# Editing a nanobody against the Rieske subunit of cytochrome bc1

The target is the bacterial cytochrome bc1 complex Rieske iron-sulfur subunit.

Target sequence: MHAGGERCAVYRDDDGQVHAVSARCTHLGCLVAFNRAERAWECPCHGSRFAPDGQILQGPAVRPLEQRDI

Starting nanobody, numbered sequentially along the chain: QVQLQESGGGLVQAGGSLRLSCAASERNFSKYTFGWFRQAPGREREFLAQINPAGDIIYYAESVKDRTTISRDNAKNTVYLEMNNLNADDTGIYFCAATYSNLDDSPEYVQYWGQGTQVTVSS

In silico complex, binder last:
């Protein structure tokens, strides 16, 4: 269980575009971290990866990260 | 060693806004992720927001994301927290926090805490 409740993750790219998603990986709920070099949200638990907008790049997750309005 | 000093607390009317500042020791500022936490009386310290060294990766607690903004000014060695539409549940001590690593986890990974600044929301 993650302390501090649910989190919204935000990435601001070089063009100024804001990408906001739920920080919860859709596989087992670990908090994702953004890898700037790969331009992907990465789950540290089982290696799922997601595009800046939350779309799946790599499983085991099978659902995108939920989008957020910021 | 990083020294953190919060300011900007005090009494605020419900529906109002706050802007807190956290001044950090100068040499190490640009290498740290900074965050803001708060603690109401009788409750555990709760995460509000964090911002990475470059300022382009930010996390907000979902409960406050619609009314909260974290920012940093690396030239001034200062981190800011703005929060709008305050209510009595926002009363508490607000802490600035710093860590070298990615702060996408719980507060147990914080390396340095500020002294805290009291915010009191009157209804």
């Amino acid at each position: 269980m993650h302390a501090g409740g649910e989190r919204c993750a935000v990435y601001r790219d070089d063009d100024g575009q804001v990408h906001a998603v739920s920080a919860r990986c859709t596989h087992l709920g670990c908090l994702v971290a953004f890898n700037r070099a790969e331009r992907a949200w990465e789950c540290p638990c089982h290696g799922s990866r997601f595009a800046p907008d939350g779309q799946i790049l790599q499983g085991p997750a099978v659902r995108p990260l939920e989008q957020r309005d910021i | 060693q990083v020294q953190l000093q919060e300011s900007g607390g005090g009494l605020v009317q419900a529906g109002g806004s706050l802007r807190l500042s956290c001044a950090a020791s100068e040499r190490n500022f640009s290498k740290y992720t900074f965050g803001w936490f708060r603690q109401a009386p009788g409750r555990e310290r709760e995460f509000l927001a964090q911002i990475n060294p470059a300022g382009d990766i930010i996390y907000y607690a979902e409960s406050v994301k619609d009314r909260t903004t974290i920012s940093r000014d690396n030239a001034k060695n200062t981190v800011y927290l703005e929060m709008n539409n305050l209510n009595a549940d926002d009363t508490g001590i607000y802490f600035c926090a710093a860590t070298y690593s990615n702060l996408d986890d719980s507060p147990e990974y914080v390396q340095y805490w500020g002294q805290g600044t009291q915010v009191t929301v009157s209804s």

Every structure and binding outcome here is a computed prediction; none has been measured.

## Round 1: A54->E and I57->V

Together, the CDR2 edits A54->E and I57->V are predicted to boost binding. A54 only grazes the target's R36, whereas glutamate lies against it and forms a salt bridge. I57 rests on the target's F34, and the smaller valine contacts both F34 and W41. Charge pairing and a closer hydrophobic fit may both contribute, though this round cannot separate them. Both edits enter the parent sequence, the best design so far.

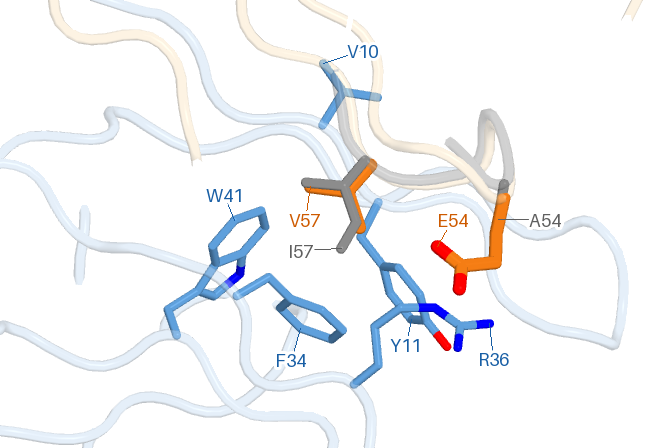
A54->E and I57->V near target F34, R36 and W41, with old side chains gray, new ones orange and target residues blue. Here and below, any dashes link polar atoms that lie close in one sampled model; the text follows the consensus of the predictions, so the two can differ.

## Round 2: Y109->G

Y109->G in CDR3 leaves predicted affinity about the same. Neither residue holds a steady contact with the target, which probably explains why the ring is dispensable. The parent sequence keeps Y109.

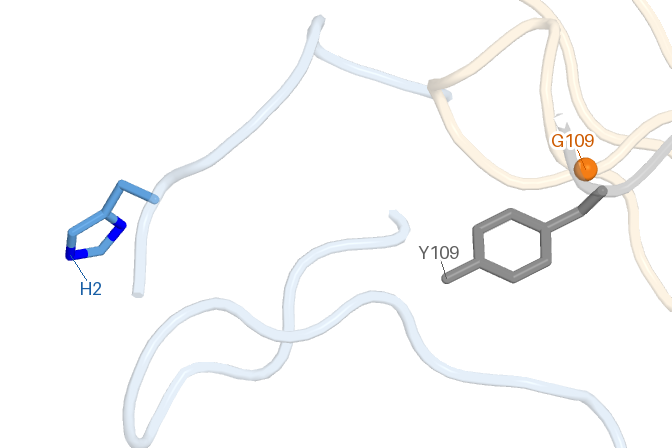
Y109->G, with target H2.

## Round 3: L103->F

With L103->F in CDR3, predicted affinity increases. Leucine only brushes the target's R7, while phenylalanine hydrogen-bonds to it through the backbone. The ring may therefore help by positioning the loop. Although the binder's Y60 loses its packing against target V10, F103 is carried forward.

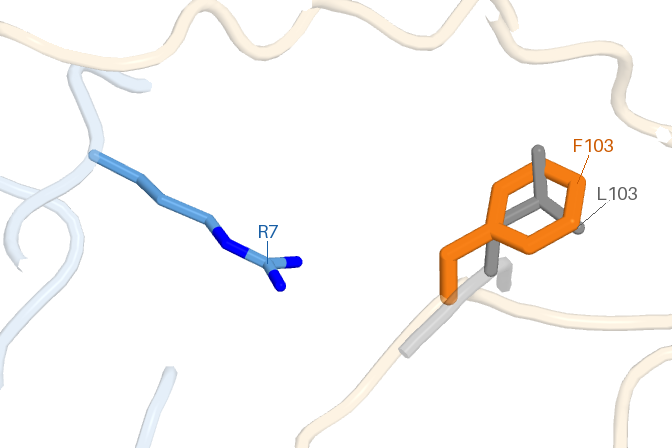
L103->F beside target R7.

## Round 4: N102->P and P107->E

The CDR3 pair N102->P and P107->E is predicted to be harmless, with no real gain. Position 102 gives up a glancing touch on target A33, and position 107 has no lasting contact either way. The binder's Y60 also comes off target I70, apparently at little cost. Neither edit is kept.

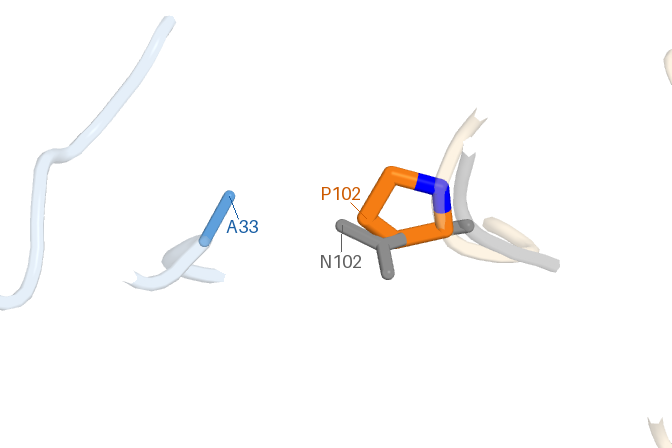
N102->P near target A33.

## Round 5: D104->I

D104->I in CDR3 is predicted to diminish binding. Aspartate lightly touches target R7 and L31, and isoleucine keeps neither contact. The binder's Y60, K65 and F103 gain packing on target V10, R68 and A33 respectively, but F103 loses its hydrogen bond to R7. An acidic residue may help hold this loop near the arginine, a role the extra packing does not seem to replace. D104 stays.

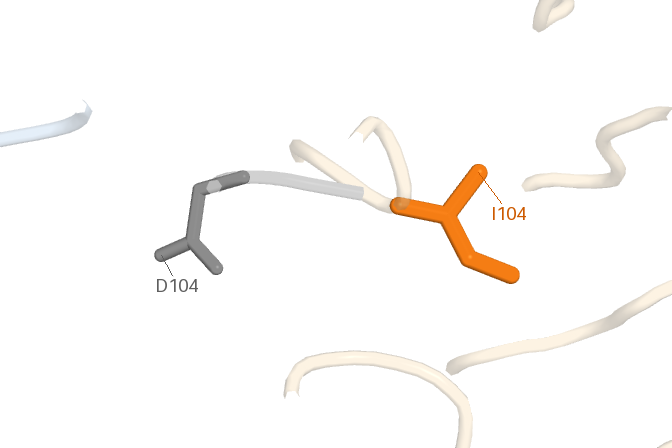
D104->I, with the old binder overlaid on the new pose and no target residue close enough to draw.

## Round 6: D104->I and P107->E

Combining D104->I with P107->E is also predicted to be harmful. Neither new side chain engages the target steadily, and the gains and losses of round 5 recur. In addition, the binder's E54 loses its salt bridge to target R36, and Y60 leaves target I70. An acid at 107 does not appear to substitute for one at 104, and the parent sequence is unchanged.

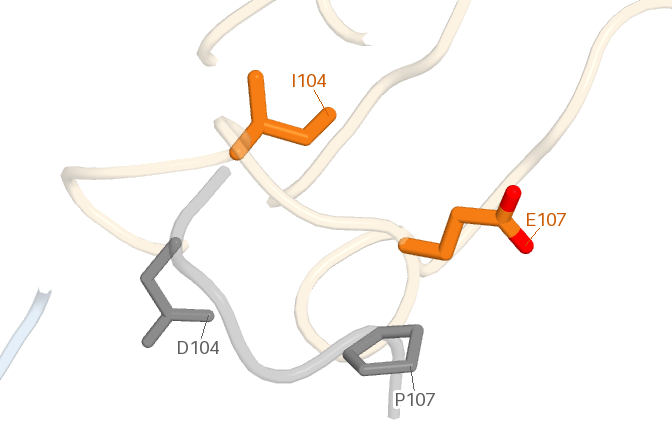
D104->I and P107->E, with the old binder overlaid on the new pose and no target residue in drawing range.

## Round 7: V57->P

Predicted affinity decreases sharply with V57->P in CDR2. In the parent sequence, valine nestles against the target's aromatic Y11, F34 and W41. The variant has no reliable modelled pose, so any explanation is an inference. Proline restricts the backbone and could distort the stretch where binder residues 56 and 58 hydrogen-bond to a target strand at R12 and V10. Valine is retained.

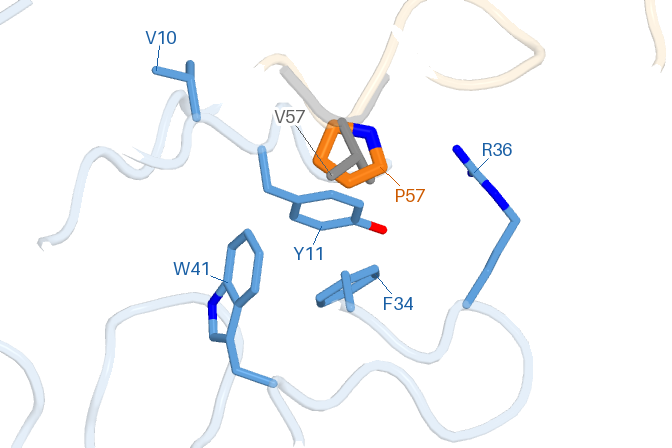
V57->P among target Y11, F34 and W41.

## Round 8: E54->A and D105->G

Reverting E54->A while making D105->G in CDR3 is predicted to weaken binding. Alanine gives up the salt bridge with target R36. D105 skims target R7, R24 and L31, while glycine skims only R7. The binder also loses F103's hydrogen bond to R7 and Y60's packing on I70. Removing either acid from its arginine neighbours could account for the result, and both edits are dropped.

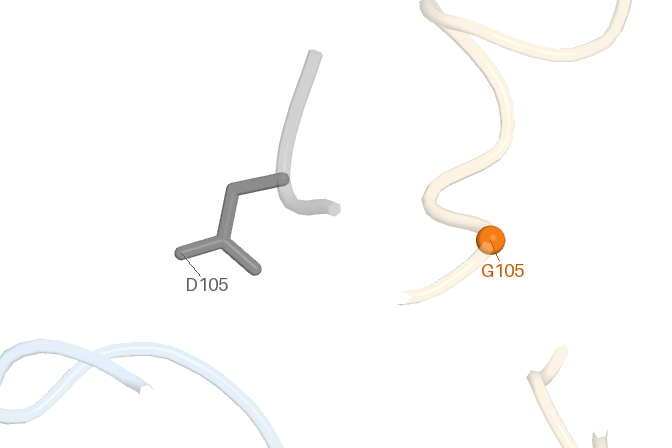
D105->G, with the old binder overlaid on the new pose and no target residue near enough to show.

## Round 9: D105->K

D105->K is predicted to diminish binding severely. The variant cannot be placed on the target with confidence. Lysine puts a positive charge where aspartate sits near target R7 and R24, making repulsion a likely cause. The parent sequence keeps D105.

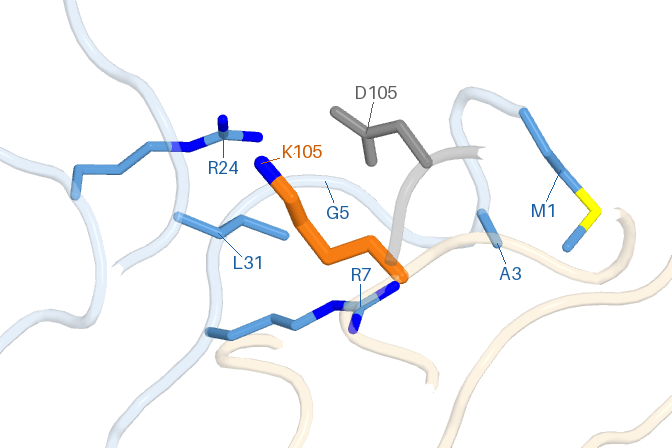
D105->K overlaid on the earlier pose, near target R7, R24 and L31.

## Round 10: D56->V

In CDR2, D56->V is predicted to be very harmful. The backbone hydrogen bond with target R12 survives, but the salt bridge to target R36 becomes simple packing. The binder's E54 also stops packing on R36, and Y60 on I70. Since valine is similar in size and preserves the backbone pairing, the missing charge is the likeliest problem. D56 remains.

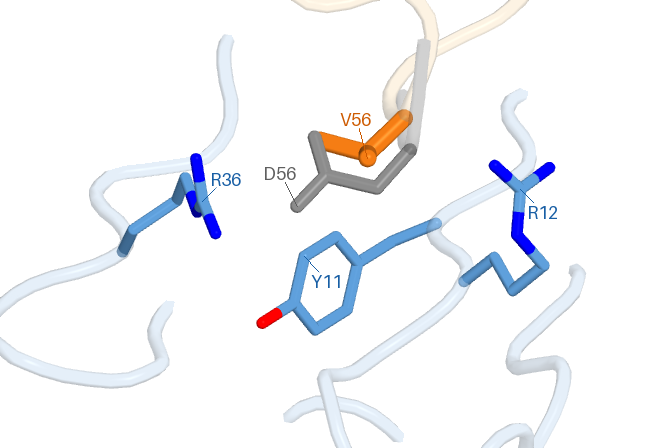
D56->V beside target Y11, R12 and R36.

## Round 11: V57->E and N102->A

A large decrease in predicted affinity follows V57->E and N102->A, and no dependable pose emerges. Pushing a carboxylate against target Y11, F34 and W41 is plausibly costly. The binder's N102 only grazes target A33 and tolerates replacement in round 4, so suspicion falls on position 57, although the edits are not isolated. Neither is kept.

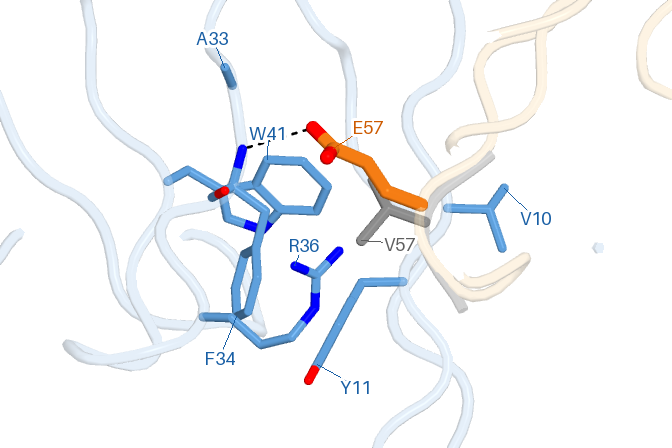
V57->E near target Y11, F34 and W41.

## Round 12: P107->F

P107->F in CDR3 is predicted to be helpful. Neither proline nor phenylalanine makes a steady target contact, so direct contacts do not explain the gain. A change in the loop's preferred shape is one possibility. F107 joins the parent sequence.

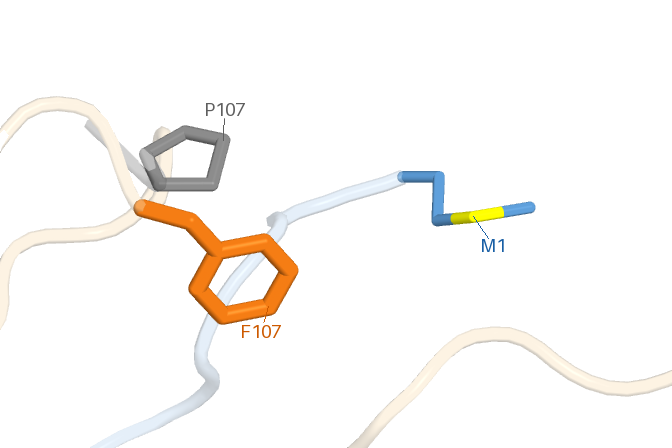
P107->F, with target M1.

## Round 13: F103->T

Predicted affinity decreases with F103->T. Threonine loses the backbone hydrogen bond to target R7. The binder's D105, which forms salt bridges with target R7 and R24 in the current parent sequence, loses both. Its Y59 also shifts, moving a hydrogen bond from the backbone of target V32 to that of F34 and picking up W41. These scattered changes suggest that phenylalanine helps organize CDR3, and it stays.

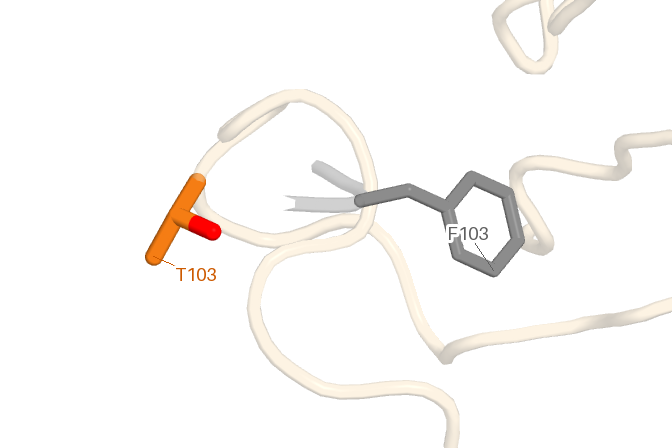
F103->T, with the old binder overlaid on the new pose and no target residue close enough to draw.

## Round 14: E54->R and I58->K

The CDR2 edits E54->R and I58->K are predicted to diminish binding greatly, leaving no trustworthy pose. Arginine replaces the salt bridge partner of target R36 with a like charge. Lysine adds another positive charge where the binder's backbone pairs with target V10, not far from R12. Either could be disruptive, and both are discarded.

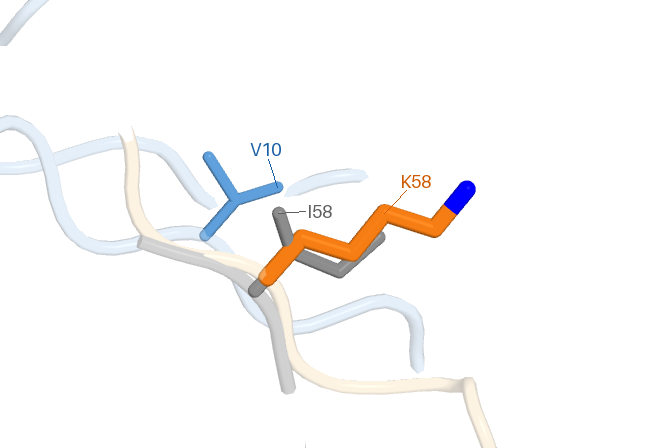
I58->K overlaid on the earlier pose, beside target V10.

## Round 15: D104->W and D105->Y

With D104->W and D105->Y, predicted affinity falls steeply, and the binder's placement becomes uncertain. In the parent sequence, D104 brushes target R7 and L31, while D105 rests on A3 and bridges R7 and R24. Two bulky aromatics remove that charge pairing and may crowd the site as well. Both aspartates are retained.

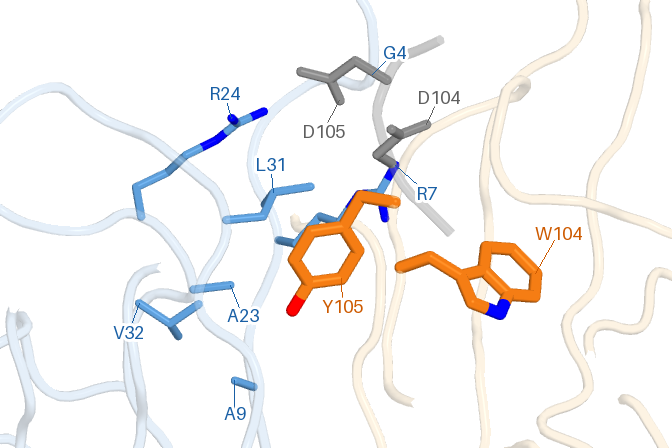
D104->W and D105->Y overlaid on the earlier pose, near target R7, R24 and L31.

## Round 16: F34->M

F34->M, in the binder's own CDR1, is predicted to be harmless but brings no benefit. Neither side chain has a stable target contact, and the loss of packing between binder Y60 and target I70 again seems to matter little. The edit is not adopted.

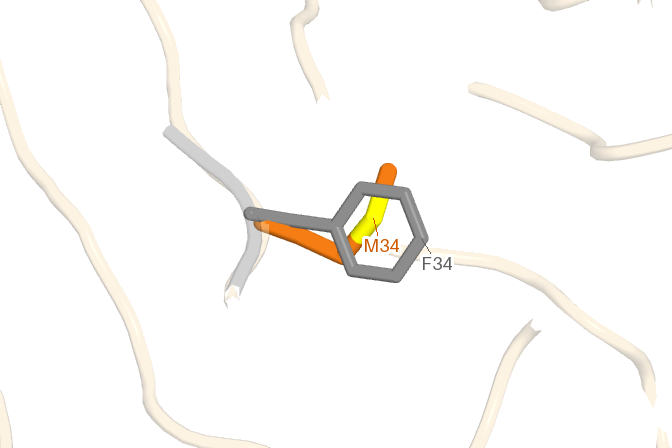
The binder's F34->M, with no target residue in drawing range.

## Round 17: I58->L

I58->L is predicted to be severely harmful, and the variant yields no reliable pose. Isoleucine's contact is a backbone hydrogen bond with target V10, which leucine could make in principle. The contacts do not explain such a large effect from so small a change. I58 stays.

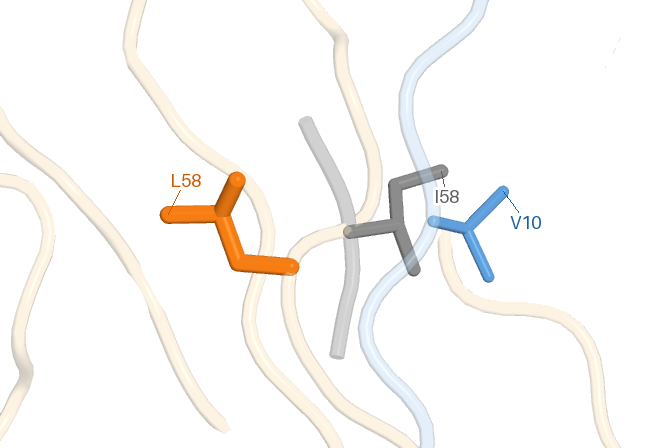
I58->L overlaid on the earlier pose, beside target V10.

## Round 18: I58->F

Predicted affinity holds roughly steady with I58->F. Phenylalanine preserves the backbone bond to target V10 and adds packing on V10 and R12, while binder Y60 loses target I70. Like leucine, phenylalanine lacks isoleucine's beta branch, so a need for branching cannot explain round 17. The parent sequence keeps isoleucine.

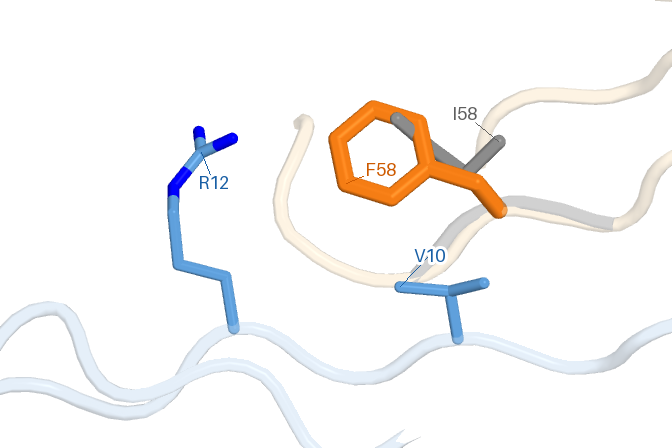
I58->F beside target V10 and R12.

## The final design

The best design comes from round 12 and carries A54->E, I57->V, L103->F and P107->F. It is predicted to bind far better than the starting nanobody, with a confidently modelled interface.

Final sequence: QVQLQESGGGLVQAGGSLRLSCAASERNFSKYTFGWFRQAPGREREFLAQINPEGDVIYYAESVKDRTTISRDNAKNTVYLEMNNLNADDTGIYFCAATYSNFDDSFEYVQYWGQGTQVTVSS

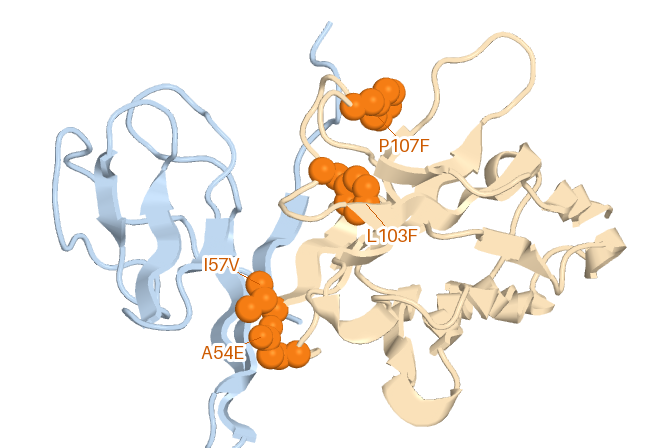
The final complex, with the target pale blue, the binder pale orange and side chains that differ from the start as orange spheres.

## What this target wants from a binder

The predictions favor acidic side chains facing the target's arginines: binder E54 and D56 at R36, and D105 between R7 and R24, with D104 alongside. They also favor a compact hydrophobic residue at binder position 57, against target F34 and W41. Phenylalanine is preferred at 103 and 107, possibly because it shapes CDR3.

Backbone hydrogen bonds join binder residues 56, 58, 60 and 62 to target R12, V10, C8 and E6 respectively. Within that stretch, position 58 accepts isoleucine or phenylalanine. The binder's F47, Y59, Y60, E62 and K65 also carry contacts, including a salt bridge from E62 to target R68, but their side chain preferences are untested.

The predictions argue against replacing the acids at 54, 56, 104 and 105 with positive or hydrophobic residues, and against proline at 57, leucine at 58 and threonine at 103. Charges at 57 and 58 look risky too, though that evidence comes only from paired edits.